A minibinder against a hemerythrin domain protein

The target was a hemerythrin HHE cation binding domain-containing protein from Christiangramia, possibly a single domain of it, with this sequence: MISNIQEHHSEEEIETIRLQNEVRQWKLELDFVAQEIEFYLDIFNSSLIKRTKVNRVDSEYLFDQFQDLREINHNILKTCQKFLPRLDEMNECDDIQCDHAFINAHIVLRKKIEKHLKEVRNIKYSAFCFLKDGIEKFLD

Its site was a largely helical surface where aromatic and aliphatic side chains lay among charged ones. The starting binder had 64 residues: DEEEEKLAELRERAKSADSPRELFDLLEEVETDSDESPEERRVAYEGIKEFVKEEERRFRRRRR

In silico complex, binder last:
């Protein structure tokens, strides 16, 4: 089977499969973001970082930010899981209003994911700068 | 094939790094380049974690 499009190809079925595939791609990306968040949490929880007084306020702030990002990332992953309904669940809705509600919810999810990924990038950059400066101080 | 060669190069850079500066330069490269893959980022993360573990071992011994 070459793709999820092989079965039926009514316009609604093709659109639903495409939207589901997009959600699957977001889930893969968010699964990796979860690994990145755990990397930074592990680093900020290490005994090396906890021993420095000079950067404690910044270190605790960044650790808290990654904890918040972890929770948000987890909640978005759960939402993606709800969006991966079997085709049967979509077909159980005979009303055009159900199709519009699904499409509208997908648009909201996209915007939420885009906002979250931007914030992840911002916080990662701040953490990188802190770690680079902190490592040089620890070794000198 | 080209991506596989880049991964091998990144692994060698992380493995052969002589200083924490080299590892954080690697992290900077993978975190700021929009074309970097998850595997490239993971290589940098793993190298930095190994360095941090070694520094924790050195610090613990000095504490005595």
């Amino acid at each position: 089977m070459i793709s999820n499009i092989q079965e039926h190809h009514s316009e609604e079925e093709i659109e639903t499969i495409r939207l589901q595939n997009e959600v699957r791609q977001w889930k893969l990306e968010l699964d990796f973001v979860a690994q990145e968040i755990e990397f930074y949490l592990d680093i900020f929880n290490s005994s090396l970082i906890k021993r420095t007084k000079v950067n404690r306020v910044d270190s605790e702030y960044l650790f808290d930010q990654f904890q918040d990002l972890r929770e948000i990332n987890h909640n978005i992953l759960k939402t993606c899981q709800k969006f991966l309904p079997r085709l049967d669940e979509m077909n159980e809705c005979d009303d055009i209003q159900c199709d519009h509600a699904f499409i509208n919810a997908h648009i909201v999810l996209r915007k939420k994911i885009e906002k979250h990924l931007k914030e992840v990038r911002n916080i990662k950059y701040s953490a990188f700068c802190f770690l680079k400066d902190g490592i040089e101080k620890f070794l000198d | 094939d080209e991506e596989e060669e880049k991964l091998a190069e990144l692994r060698e850079r992380a493995k052969s790094a002589d200083s924490p500066r080299e590892l954080f330069d690697l992290l900077e490269e993978v975190e700021t380049d929009s074309d970097e893959s998850p595997e490239e980022r993971r290589v940098a993360y793993e190298g930095i974690k190994e360095f941090v573990k070694e520094e924790e071992r050195r610090f613990r011994r000095r504490r005595r």

Every structure and every effect on binding described here was computed, not measured. Each design was made from the best one so far, the incumbent, and compared with it.

The first design combined Leu27→Phe, Glu31→Leu, Arg41→Ser and Glu56→Arg. In the binder, Leu27 had rested on target Phe128, Glu31 had bonded to target Tyr40 and Lys124, Arg41 had lain against target Phe32, and Glu56 had hydrogen-bonded to the backbone of target Ser47. Predicted binding was far weaker. No reliable pose emerged, perhaps because several polar links went at once.

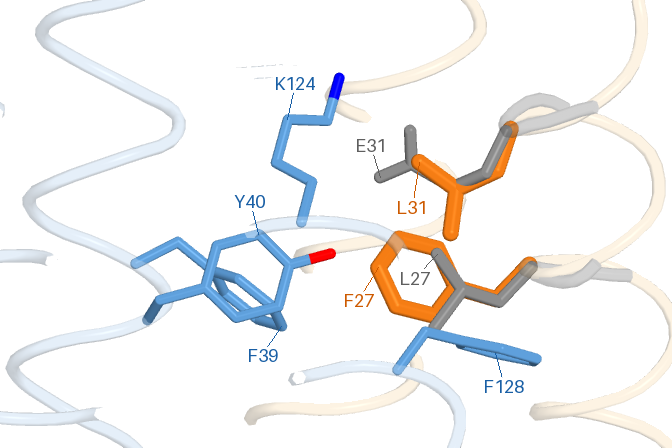
Glu31→Leu and Leu27→Phe, with old side chains gray, new ones orange, and target Phe39, Tyr40, Lys124 and Phe128 blue. The close-ups each come from a single predicted structure, whose polar contacts are dashed; a bond that most other predictions lack is treated as absent in the text.

The second design made Phe24→Leu and Leu27→Ile in the binder's second helix, with Arg41→His and Lys49→Gly in its third. Phe24 had covered target Phe128, Leu131, Lys132 and Ile135, while Lys49 had touched target Phe39 and paired with target Asp42. The design came out far behind in the prediction and could not be placed with confidence. Thinner packing on both helices was a plausible cause.

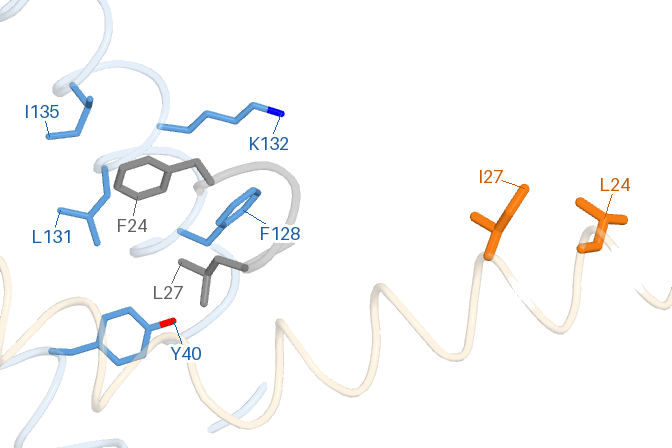
Phe24→Leu and Leu27→Ile, laid onto the earlier pose beside target Phe128, Leu131 and Ile135.

Pro38→Phe replaced a third-helix residue that had touched target Phe32. Predicted affinity was essentially unchanged. The new ring also reached target Leu28 and Glu29, and binder Tyr45 met target Tyr40, but the wider contact brought no evident benefit. The starting binder remained the incumbent.

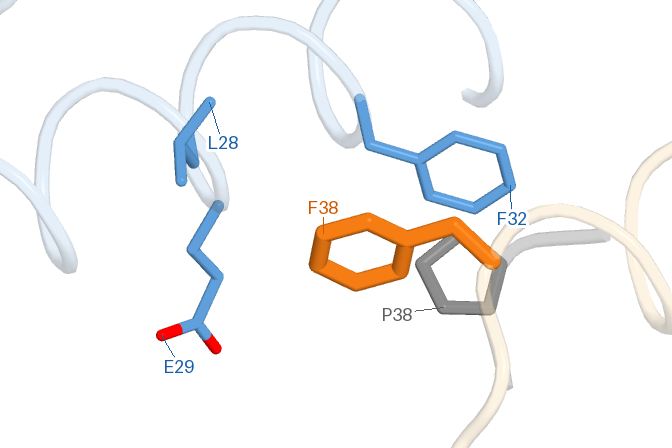
Pro38→Phe with target Leu28, Glu29 and Phe32.

Phe24→Asp, Leu27→Val, Lys49→Asp and Glu56→Pro altered the residues around target Phe128 and the partners of target Asp42 and Ser47. Predicted affinity fell steeply, and the pose became uncertain. Likely liabilities included a carboxylate on a hydrophobic patch, another facing target Asp42, and a proline within a helix.

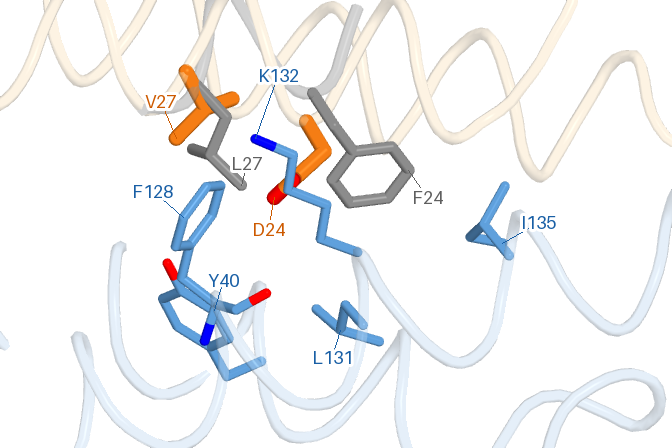
Phe24→Asp and Leu27→Val, overlaid on the earlier pose near target Phe128, Leu131 and Ile135.

Arg21→Ser shortened a second-helix residue that had formed a salt bridge with target Glu136 while lying against the like-charged target Lys132. The design was about level with the incumbent by the score and was not kept. Ser21 made a backbone hydrogen bond with target Glu136, which binder Pro20 now touched, and binder Glu56 bonded to the backbone of target Leu48. Losing an attraction and a repulsion together may have left the balance intact.

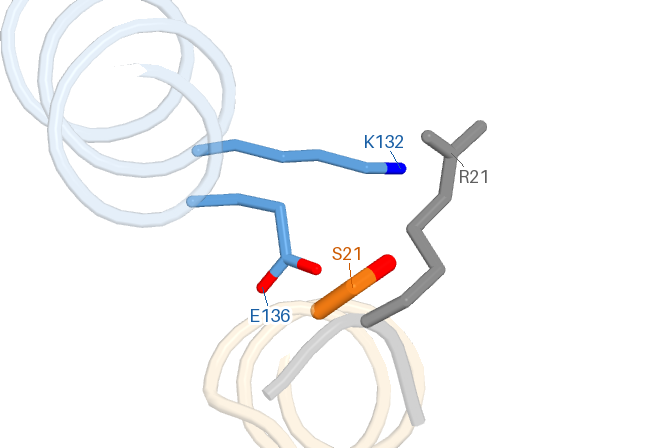
Arg21→Ser with target Lys132 and Glu136.

Phe59→Glu exchanged a ring in the third helix that had leaned on target Arg51. This replacement was predicted to boost binding, and the design became the incumbent. Glu59 kept the contact and added a salt bridge to the arginine, while binder Tyr45 reached target Tyr40. A polar side chain probably suited this charged neighbourhood better than a hydrophobic one.

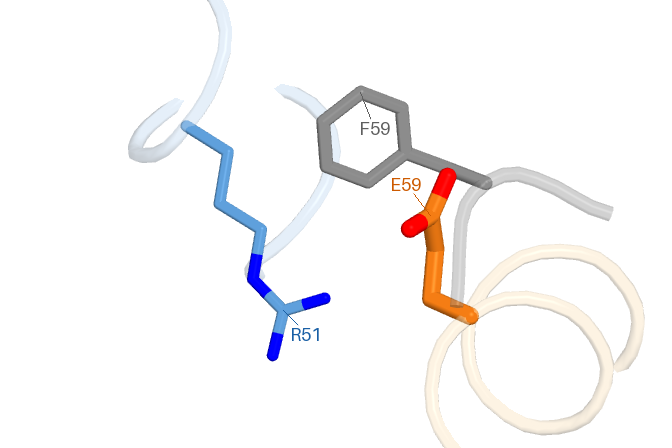
Phe59→Glu with target Arg51.

With Glu59 carried forward, the next design introduced Leu27→Phe, Glu31→Leu, Arg41→Ile and Glu56→Phe. In the incumbent, Leu27 only grazed target Tyr40 and Phe128, Glu31 paired with target Lys124, Arg41 paired with target Glu36, and Glu56 bonded to target Ser47. By the score, the design was far inferior. It had no dependable pose, possibly because hydrophobic side chains could not replace those polar bonds.

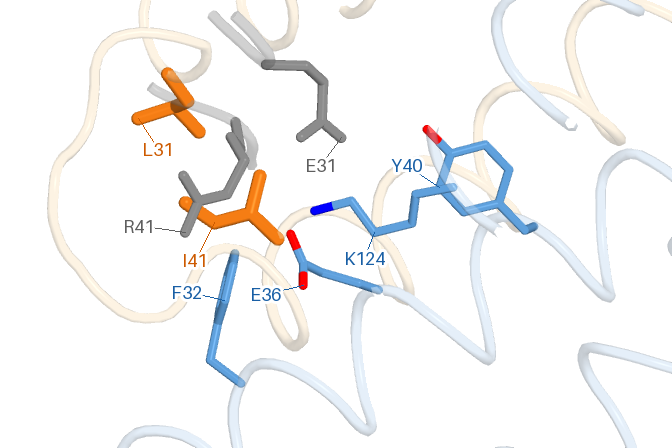
Glu31→Leu and Arg41→Ile, laid onto the earlier pose by target Phe32, Glu36, Tyr40 and Lys124.

Pro20→Leu, Glu28→Arg, Tyr45→Arg and Lys49→Arg came together. Pro20 had touched target Ile135 and Leu139, Glu28 and Lys49 had paired with target Lys132 and Asp42 respectively, and Tyr45 had nestled among target Glu36, Phe39 and Tyr40. The set was predicted to diminish binding greatly. Leu20 and Arg49 preserved their predecessors' contacts, but Arg28 lost the salt bridge, Arg45 lost a hydrogen bond to target Glu36, and binder Arg42 left target Phe32. Positions 28 and 45 were therefore the likelier sources of harm.

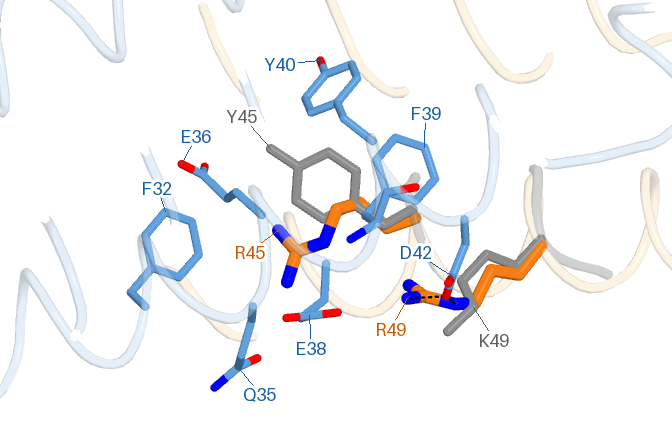
Tyr45→Arg and Lys49→Arg with target Glu36, Phe39, Tyr40 and Asp42.

Tyr45→Met changed only the tyrosine, which had hydrogen-bonded to target Glu36 and lain against target Phe39 and Tyr40. Predicted binding was weaker. Methionine touched target Phe32, Glu36 and Phe39 but made no hydrogen bond, suggesting that a flexible hydrophobic chain could do only part of the work of a ring bearing a hydroxyl.

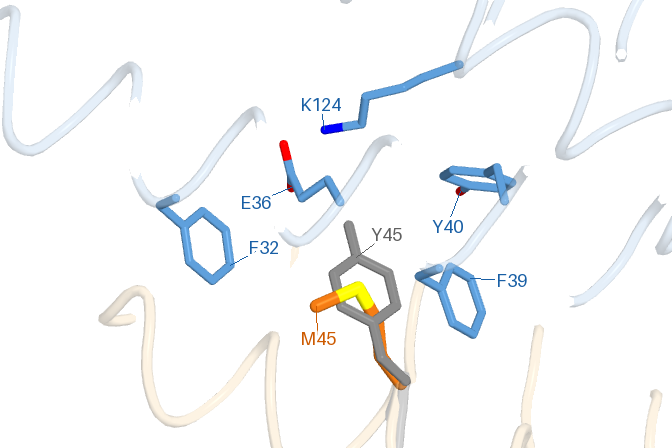
Tyr45→Met with target Phe32, Glu36, Phe39 and Tyr40.

Glu59→Asn put a neutral amide in place of the salt-bridge partner of target Arg51. Predicted affinity held about steady, and Glu59 stayed. Asn59 scarcely reached the arginine, while binder Leu27 picked up target Phe39. The earlier gain at position 59 may thus have owed more to exchanging phenylalanine for a polar residue than to the salt bridge itself.

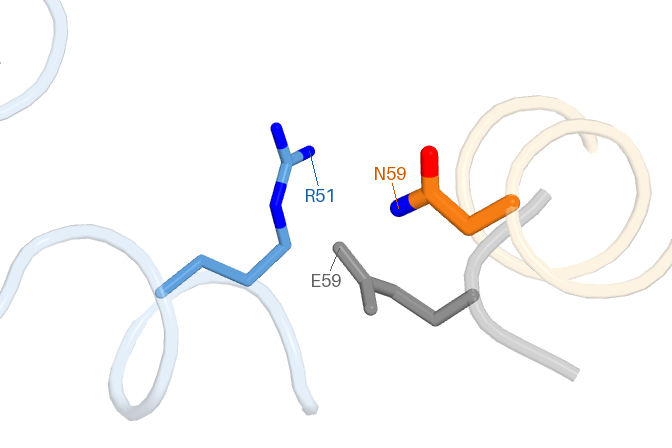
Glu59→Asn with target Arg51.

Glu56→Phe, made alone, replaced a third-helix residue that had hydrogen-bonded to both the backbone and the side chain of target Ser47, in a loop. Predicted affinity fell sharply, and no trustworthy pose remained. A phenyl ring cannot make those bonds, which may have anchored this end of the helix.

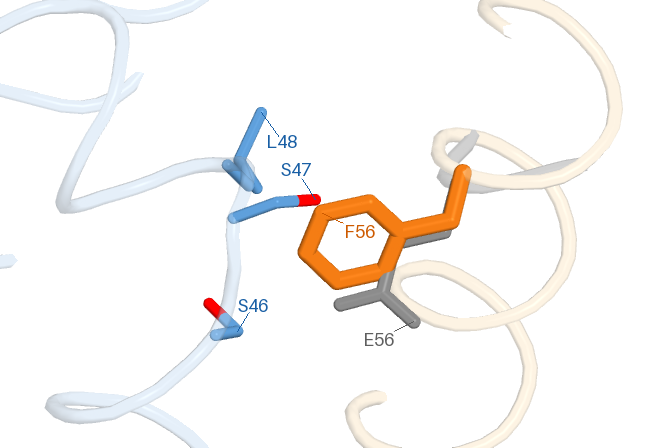
Glu56→Phe, superimposed on the earlier pose beside target Ser46, Ser47 and Leu48.

Glu28→Val altered a second-helix residue that had lain along target Phe128 and paired with target Lys132. The design came out behind in the prediction. Valine merely brushed the ring and made no salt bridge, and binder Tyr45 lost touch with target Tyr40. Glutamate apparently offered both the reach for the ring and the charge for the lysine.

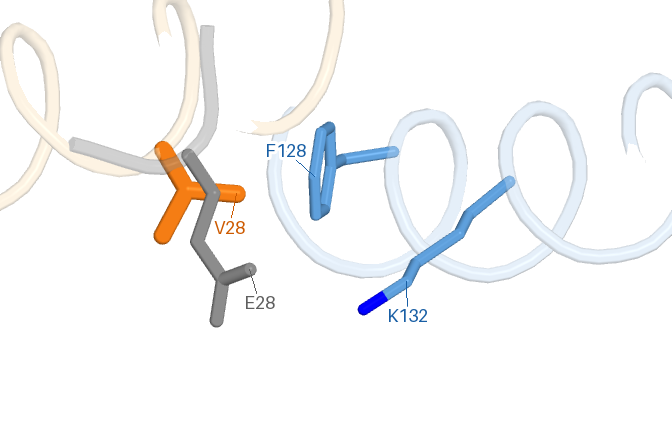
Glu28→Val with target Phe128 and Lys132.

Another design joined Glu28→His, Glu46→Asp, Glu59→Leu and Arg63→Gly. Glu28 and Glu59 had paired with target Lys132 and Arg51, Arg63 had sat near that same arginine, and Glu46 had made no lasting contact. Predicted binding was much weaker. His28 still touched target Phe128, Leu59 only skimmed target Leu48 and Phe138, and Asp46 and Gly63 had no steady partners. The lost charge at 28 and a hydrophobic residue at 59 could both have contributed.

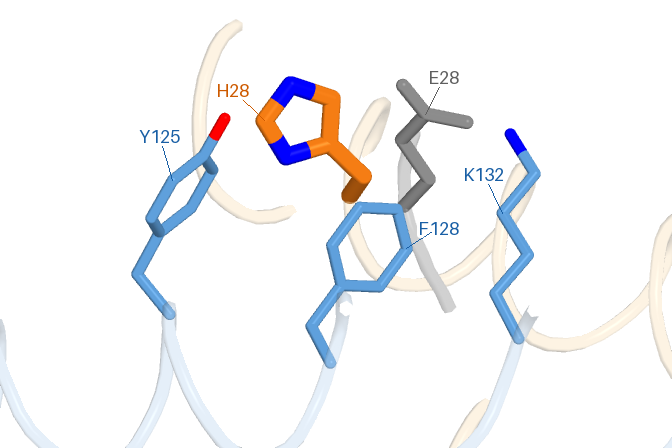
Glu28→His with target Tyr125, Phe128 and Lys132.

Glu28→Asp, Glu31→Asn, Arg41→Val and Glu56→Lys changed the polar partners of target Lys132, Lys124, Glu36 and Ser47, respectively. This design finished far behind in the prediction. Without a credible pose the blame could not be divided, although the loss of Glu56 was again a suspect.

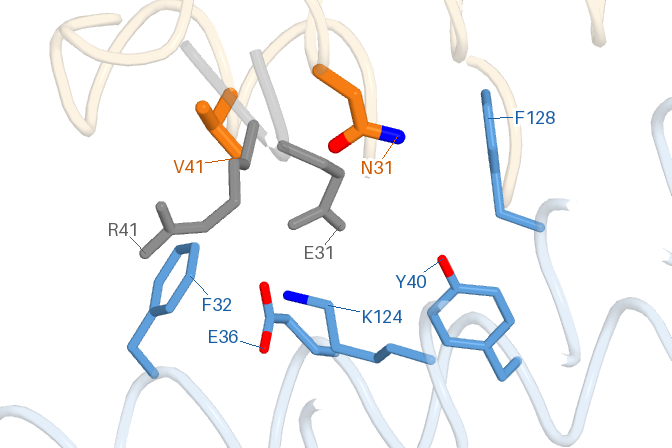
Glu31→Asn and Arg41→Val with target Phe32, Glu36, Tyr40 and Lys124.

Tyr45→Lys returned to the ring lodged among target Glu36, Phe39 and Tyr40. The replacement was predicted to diminish binding severely, and the binder's placement was unresolved. Lysine might in principle have paired with the glutamate, but a charged chain probably fitted the aromatic surroundings even less well than methionine had.

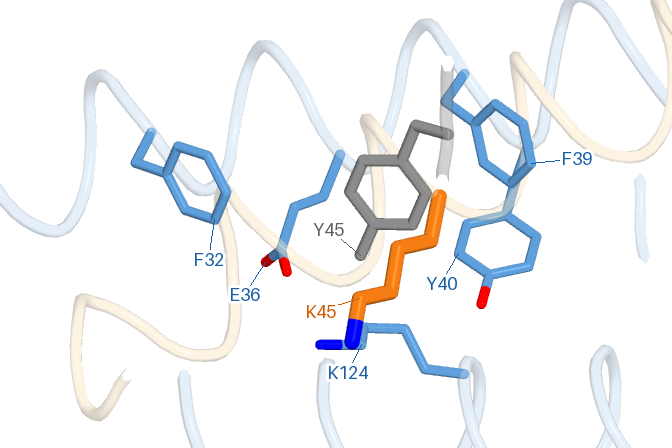
Tyr45→Lys, laid onto the earlier pose among target Glu36, Phe39 and Tyr40.

Ser19→Thr, Pro20→Leu, Pro38→Arg and Arg62→Pro followed. Binder Ser19 and Arg62 had lain in loops without stable contacts, Pro20 had touched target Ile135 and Leu139, and Pro38 had touched target Phe32. Predicted affinity rose, and all four replacements passed into the new incumbent. Leu20 touched only target Ile135, Arg38 spread across target Leu28, Glu29 and Phe32, the loop residues stayed unengaged, and binder Tyr45 left target Tyr40. The contacts did not explain the gain, since Phe38 had reached the same residues to no effect, and no single replacement could be credited.

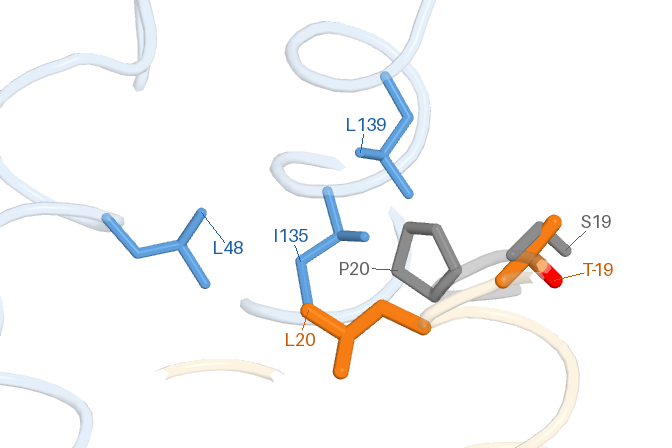
Pro20→Leu and Ser19→Thr with target Leu48, Ile135 and Leu139.

On that background came Phe24→Leu, Glu31→His, Arg38→Ser and Tyr45→Gln. Phe24 had covered target Phe128, Leu131 and Ile135, Glu31 had paired with target Lys124, and Arg38 and Tyr45 had lined the target helix from Leu28 to Phe39. The result was greatly inferior by the score. Leu24 lost target Phe128, His31 touched the lysine without a salt bridge, Ser38 kept only target Phe32, and Gln45 kept only target Phe39. Removing both aromatic rings probably accounted for part of the decline.

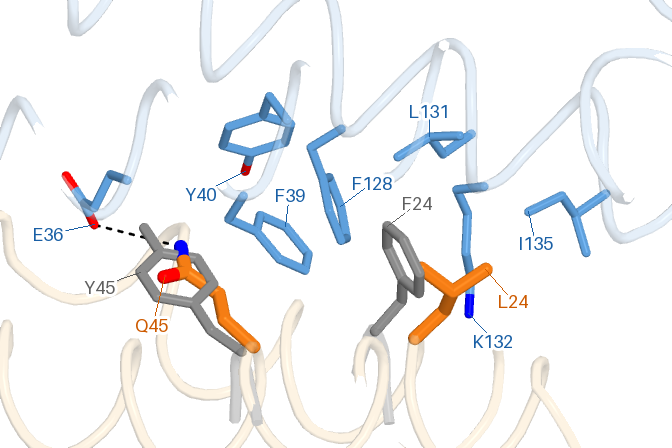
Tyr45→Gln and Phe24→Leu with target Glu36, Phe39, Phe128, Leu131 and Ile135.

The best design overall carried Ser19→Thr, Pro20→Leu, Pro38→Arg, Phe59→Glu and Arg62→Pro. Its interface was modelled with confidence, and its predicted binding was far stronger than the starting binder's. Its sequence was: DEEEEKLAELRERAKSADTLRELFDLLEEVETDSDESREERRVAYEGIKEFVKEEERRERRPRR

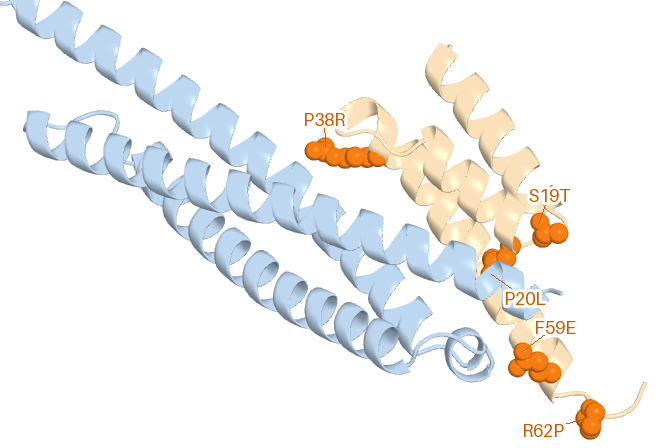
The whole final complex, with the target pale blue, the binder pale orange, and side chains that differ from the start as orange spheres.

The predictions favored a binder that covered the target's aromatic residues while bonding to their polar neighbours. The clearest preferences were for tyrosine at binder position 45, against target Phe39 and Glu36; glutamate at 56, bonded to target Ser47; and glutamate at 28, spanning target Phe128 and Lys132. Position 59, beside target Arg51, did better with a polar residue, either glutamate or asparagine. Evidence from combined replacements, and so less certain, supported keeping binder Phe24 on the patch around target Leu131, and binder Glu31, Arg41 and Lys49 opposite complementary charges. Positions 21 and 38 tolerated change. The predictions disfavored phenylalanine at 56 or 59, methionine and especially lysine at 45, valine at 28, and the removal of several polar links at once.